# Fitting a minibinder to an arginine-rich surface

How does a small protein grip a surface where flexible, positively charged arginines lie beside exposed hydrophobic side chains? Covering the greasy parts pays, but stripping water from a charge costs. That is the problem posed by this site on an actinomycete dimethyladenosine transferase. All structures and outcomes here come from computation, not experiment.

Target sequence: MSTTARPGTPTAALVSRRVVVGAPPSVIFALLAAPGEHAALDGTGEIQGVVDGPQRLESGSVFRMRMKGYTTTNTVVEFEDGALIAWRHRGRHVWRWQLRAVPGGTEVTETFDYTAKRTRRLVELAGFPRRAGTAIDRTLTALQARFA

Starting 76-residue minibinder: MIVRVRIKVIDDDGNEKYYDTEWDIDDDSDELPVDLDVDLDDFESLKGADTDEEMVIKAKKKKGDGRMYVKIEILD

Computed backbone of the complex, before any changes:
Amino acid sequence: MSTTARPGTPTAALVSRRVVVGAPPSVIFALLAAPGEHAALDGTGEIQGVVDGPQRLESGSVFRMRMKGYTTTNTVVEFEDGALIAWRHRGRHVWRWQLRAVPGGTEVTETFDYTAKRTRRLVELAGFPRRAGTAIDRTLTALQARFA
Amino acid sequence: MIVRVRIKVIDDDGNEKYYDTEWDIDDDSDELPVDLDVDLDDFESLKGADTDEEMVIKAKKKKGDGRMYVKIEILD
């Protein structure tokens, strides 16, 4: 587990990690907004490639990814060019990326958000938040390594 | 968004109980809209899957022989 204490468990339907990446926000955002780049960064090990969607994402974009044995459909639900992009997988949970310029590069926060949903306890029973935390750690490490 | 939630609970004696309900997952409550006779904290996941159409969970009781199977389907 990360050496940082987990954010307040009583408030959390979020799993979130933050690192500094040695590149400007615009460079990192371009990768996040390009589904074709996602497999190379993917900490889940599940992404096989792009099935359908625009080469560059905008607010409301729909894109489909081939996973091991299934396809996911994703909709961009939060978008601020260079600063914020989030998409919804199946149902209500959201993958969110937040970028902030800092000395030395960009503070990158990746979040798995399953807040305020009647399926929360079932999602937790399934172990998805734990698996998301592991995937986020690997993704952020890969992103850091890319710009080291 | 409206989902169909189907739950099968198998107790330690092998008796099965079924729940089949729909709920609005945009509701801000995290209470289950079904009164299960079991405590979810007594179970641990064996398998979970999350696809575009459904989320499926297979779980076993931490102590005993009980099992729980959950299927959540998007209806809209």

Each mutant is built on, and compared with, the best binder so far, called the incumbent.

## The third strand and the loops

Problem: Does S45L make the binder stick better to the target?

Solution: No, predicted binding is worse. Ser45, in the binder's third strand, rests against target Ala126. With leucine, no reliable complex emerges, perhaps because the larger side chain lacks room.

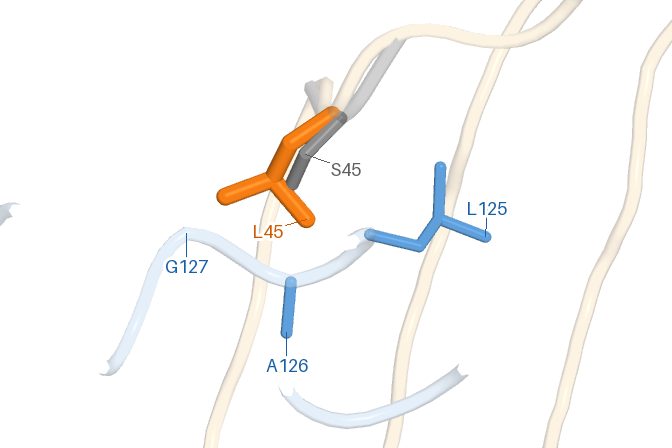
S45L overlaid on the earlier pose near target Leu125, Ala126 and Gly127, with the old side chain gray, the new one orange and target residues blue. Each close-up shows one of several predicted models, with close polar atoms joined by dashes; some don't hold up in repeat predictions, and the text doesn't count them.

Problem: Will K47S let the binder engage the target more strongly?

Solution: Yes, more strongly in the model, and this mutant becomes the incumbent. Neither lysine nor serine at this third-strand position touches the target consistently, so contacts do not explain the gain.

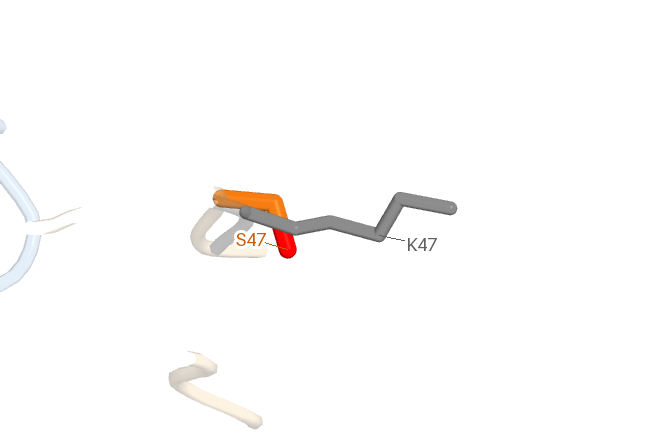
K47S, with no target residue near enough to draw.

Problem: What's the verdict on L32E?

Solution: Unfavourable, with weaker predicted binding. Binder loop residue Leu32 only grazes target Arg118, yet glutamate leaves the docking uncertain. A nearby arginine apparently does not guarantee that an acid will help.

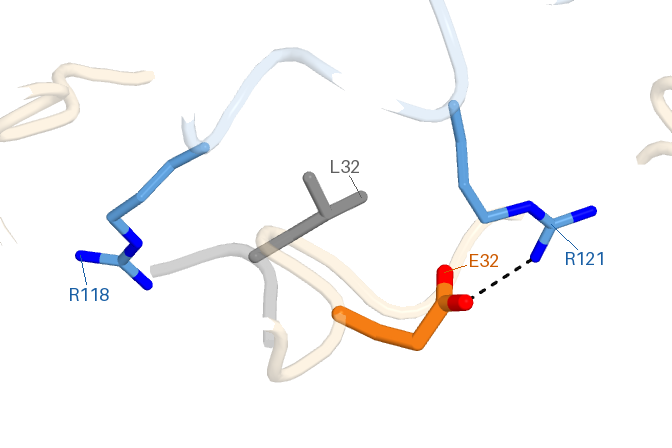
L32E beside target Arg118 and Arg121.

Problem: If A49S/I74F/D76Q went into the binder, would the complex be more or less stable?

Solution: More stable, by prediction, and all three substitutions carry forward. Binder strand position 49 still brushes target Phe128. In the binder's tail, Ile74 lay against target Arg90, whereas Phe74 meets Arg92, and Gln76 gives up the aspartate's salt bridge to Arg90. Aromatic rings can stack on arginine, but no single substitution can take the credit.

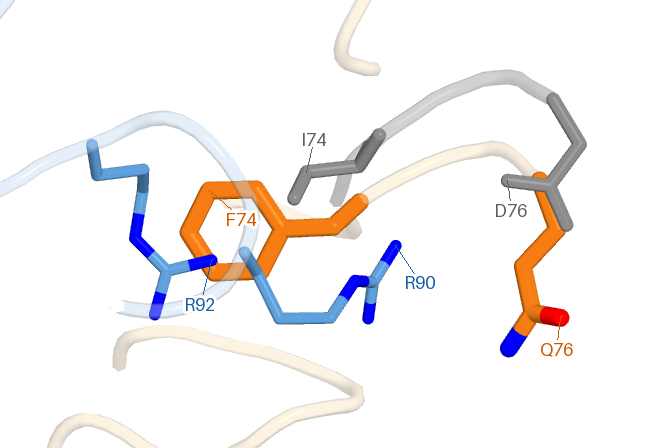
I74F/D76Q beside target Arg90 and Arg92.

Problem: Is the D26H/E31F/D52H mutant a poorer binder than the incumbent?

Solution: Yes, it is predicted to be far poorer, with no dependable placement. In the binder's loops, Asp26 and Glu31 only skim the target, while Asp52 hydrogen-bonds to target Thr73, His89 and, through its backbone, Arg90. Disturbing that network is a plausible but unisolated cause.

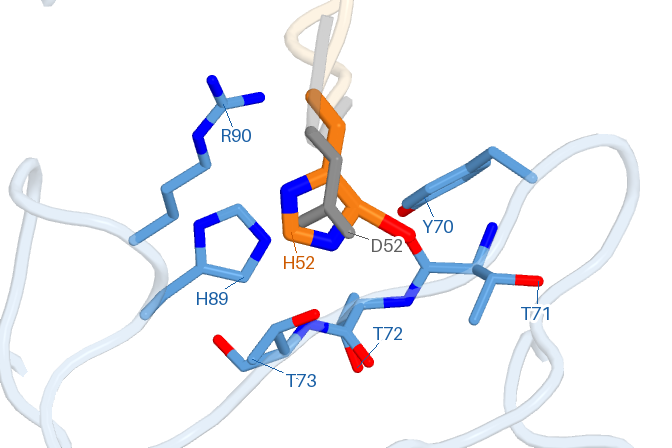
D52H among target Tyr70 to Thr73, His89 and Arg90.

## Along the target helix

Problem: True or false: with S29E/D39W/I72F, the design no longer binds as well as the incumbent.

Solution: True, it is expected to bind far less well, and its position is unresolved. Tryptophan removes the loop acid that pairs with target Arg121. Binder Ser29 lightly touches target Lys117 and Arg118, as fifth-strand Ile72 does Thr119 and Leu122. Lost charge pairing and added bulk could both contribute.

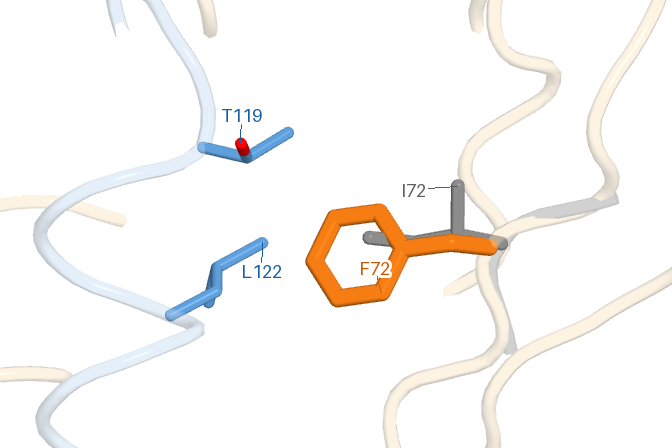
I72F overlaid on the earlier pose near target Thr119 and Leu122.

Problem: In your view, does D30H make the binder stick better?

Solution: No, computed binding is much worse, and no convincing complex forms. Binder loop residue Asp30 sits at the fringe of target Lys117, Arg120 and Arg121. Its negative charge may attract this cluster even without close contact.

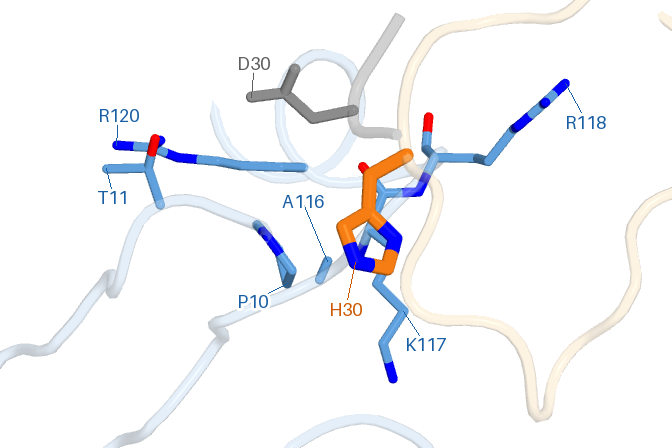
D30H overlaid on the earlier pose near target Lys117, Arg118 and Arg120.

Problem: Will E44R let the binder engage the target more strongly?

Solution: No, far less strongly in the prediction, which finds no clear fit. The binder's third-strand Glu44 scarcely reaches target Leu125, so direct contacts explain little. Reversing its charge may repel this positive surface.

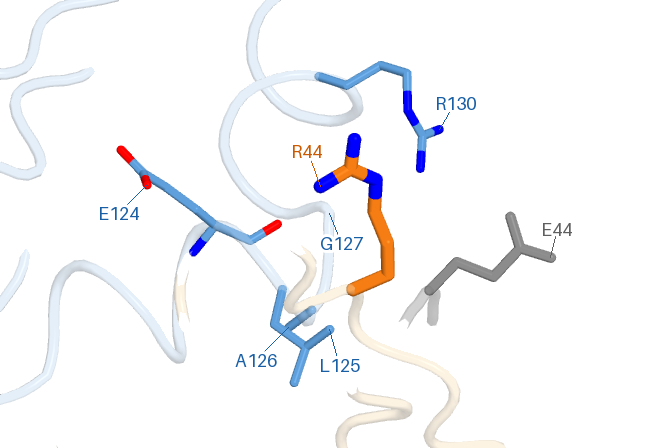
E44R overlaid on the earlier pose near target Glu124, Leu125 and Arg130.

## Around target Arg90, Arg118 and Phe128

Problem: What's the verdict on D27Q/D52Y/F74Y?

Solution: Unfavourable, with far weaker predicted binding and no trustworthy arrangement. The binder loses two loop acids: Asp27, which pairs with target Arg118, and the hydrogen-bonding Asp52. The ring beside target Arg92 also gains a hydroxyl. These effects cannot be separated here.

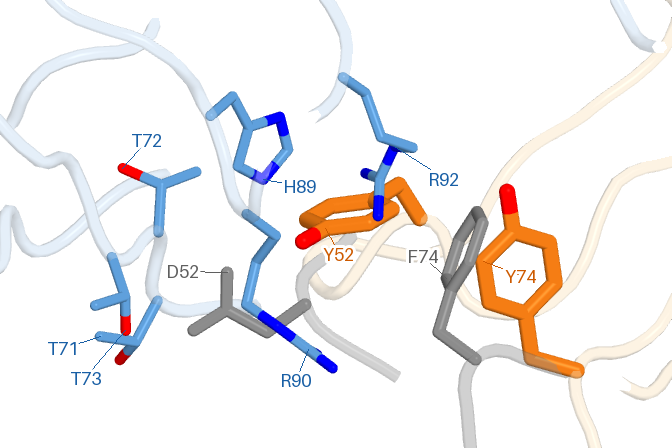
D52Y/F74Y overlaid on the earlier pose near target Thr73, His89, Arg90 and Arg92.

Problem: With F74R, would the complex be more or less stable?

Solution: About equally stable in the model, so the incumbent keeps Phe74. The new arginine leans on target Arg90 instead of Arg92, whose salt bridge passes from binder Asp50 to Asp26. An aromatic ring seems dispensable here.

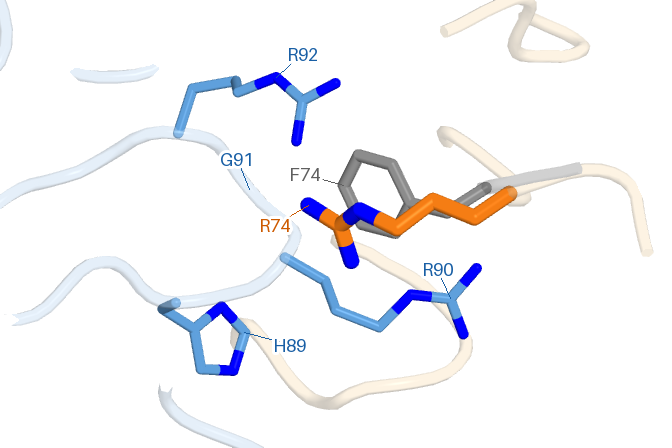
F74R beside target His89 to Arg92.

Problem: Is the G48M mutant a poorer binder than the incumbent?

Solution: Yes, poorer by prediction. The binder's third-strand Gly48 makes a backbone hydrogen bond to target Arg131, which methionine trades for packing against Ala126 and Phe128. Hydrogen bonds from binder Asp50 to target His93 and from binder Asp52 to target Arg90 also vanish, suggesting that bulk displaces this segment.

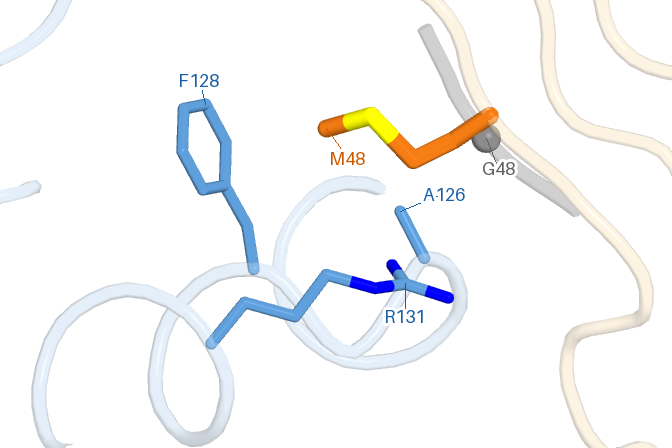
G48M beside target Ala126, Phe128 and Arg131.

Problem: True or false: with D27Y, the design no longer binds as well as the incumbent.

Solution: True, modelled binding falls sharply and the docking becomes uncertain. Binder Asp27 lies against target Arg118 and forms a salt bridge with it. This lone substitution suggests that a bulky, neutral ring cannot stand in for the small acid.

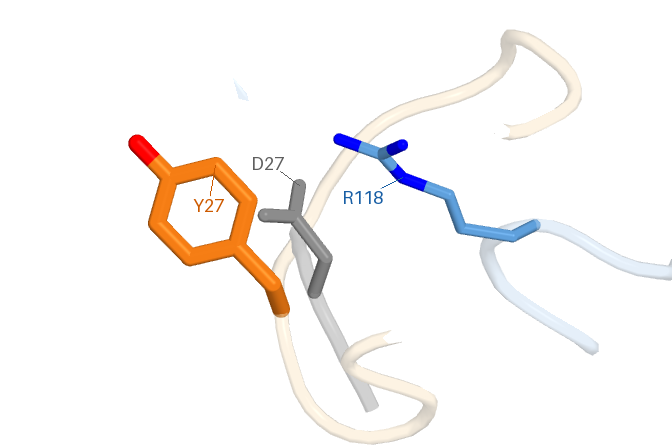
D27Y overlaid on the earlier pose near target Arg118.

Problem: Does D28S/D50M/D52N make the binder stick better?

Solution: No, predicted binding worsens. Binder position 28 still grazes target Lys117. Binder Met50 touches target His89, His93 and Phe128 but lacks the aspartate's Arg92 salt bridge and His93 hydrogen bond. Binder Asn52 keeps its bonds to target Thr73 and Arg90 but loses His89. The extra packing probably fails to repay the lost polar contacts.

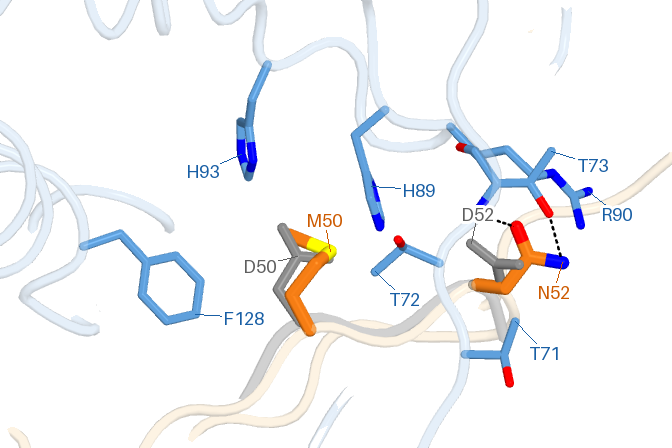
D50M/D52N among target Thr73, His89, Arg90, His93 and Phe128.

## The hydrophobic patch and the rim

Problem: What's the verdict on D30G/L40I/E53F?

Solution: Unfavourable: computed binding is far weaker, with no settled placement. Binder Leu40 nestles against target Arg121 and Leu122, while binder Glu53 just reaches target Arg90. Losing Asp30 may hurt, as D30H suggests, but reshaping the leucine or removing a second loop acid could too.

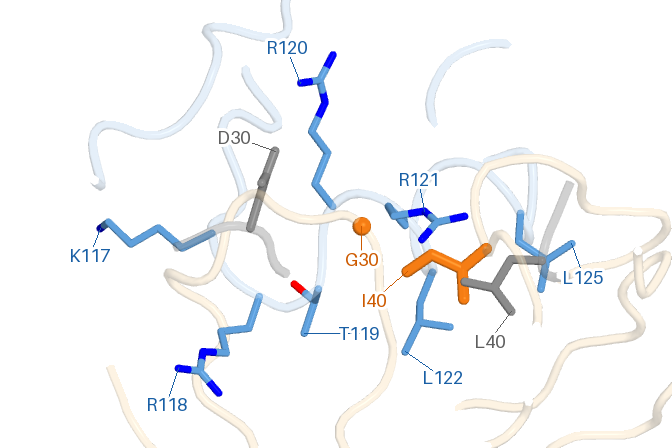
D30G/L40I overlaid on the earlier pose near target Lys117 to Leu122 and Leu125.

Problem: If I57Y went into the binder, would the complex be more or less stable?

Solution: Far less stable, the model predicts. Ile57, on the binder's fourth strand, fits against target Leu122, Leu125 and Ala126. Tyrosine yields no credible complex, probably because its long, polar-tipped ring overfills this nonpolar patch.

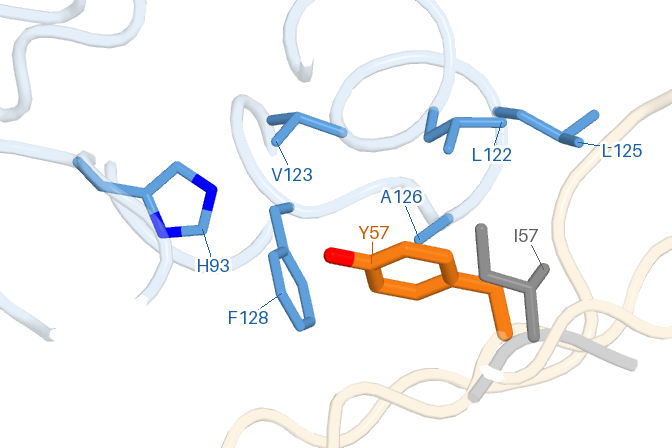
I57Y beside target Leu122, Leu125, Ala126 and Phe128.

Problem: Is the D27L/D28P/I57V mutant a poorer binder than the incumbent?

Solution: Yes, it is expected to be far poorer. Binder Leu27 cannot form the salt bridge to target Arg118, and binder Pro28 brushes target Thr9 instead of Lys117. The smaller valine keeps target Ala126 but loses both leucines. Hydrogen bonds to target Arg131 and His93 also disappear, and new packing on Leu122 from binder Leu32 and Met55 apparently cannot compensate.

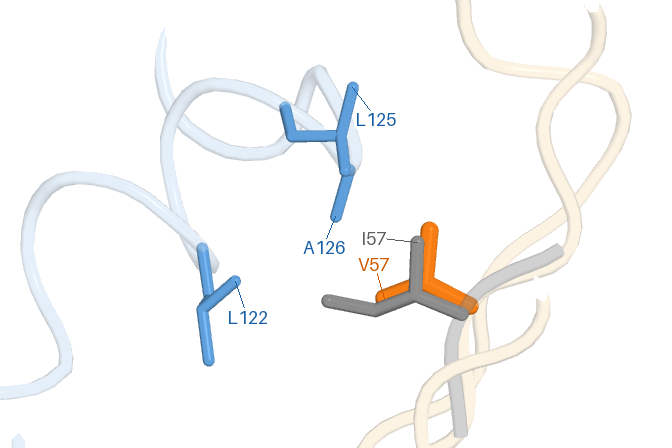
I57V beside target Leu122, Leu125 and Ala126.

Problem: True or false: with Q76D, the design no longer binds as well as the incumbent.

Solution: False, it is predicted to bind far better and becomes the incumbent. The terminal glutamine hardly met target Arg90, whereas aspartate restores the salt bridge, a likely source of the gain. Binder Asp24, Asp26 and Asp28 also gain contacts with target Arg118, Arg92 and Lys117, respectively, while binder Ser45, Asp50 and Asp52 give up some of theirs.

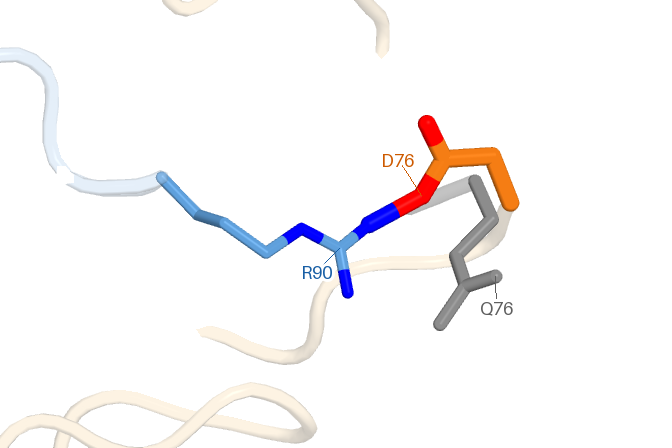
Q76D beside target Arg90.

## The whole interface

The best design carries K47S/A49S/I74F and is predicted to bind far better than the start, in a confidently modelled complex.

Final sequence: MIVRVRIKVIDDDGNEKYYDTEWDIDDDSDELPVDLDVDLDDFESLSGSDTDEEMVIKAKKKKGDGRMYVKIEFLD

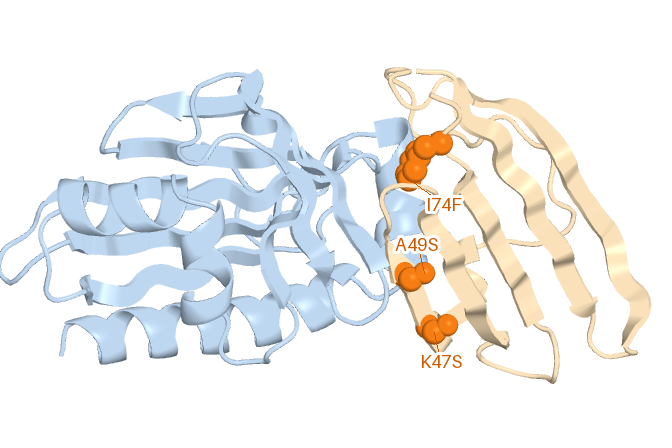
The final complex, with the target pale blue, the binder pale orange and side chains that differ from the start as orange spheres.

The predictions favour a snug hydrophobic centre ringed by well-placed acids. Binder Ile57, supported by Trp23, Ala59 and Ile72, covers the target helix around Leu122 and Leu125, and a medium-sized aliphatic side chain appears to suit position 57. Binder Asp27, Asp30, Asp39 and Asp76 pair with target Arg118, Arg120, Arg121 and Arg90, respectively. Binder Asp50 and Asp52 supply polar contacts around target His89, His93 and Arg64.

On the binder's third strand, the predictions favour small residues at 45, 47 and 48, while position 74 accepts phenylalanine or arginine. They argue against removing the interface acids, reversing the charge at 44, putting glutamate at 32, or adding bulk at 45, 48 or 57.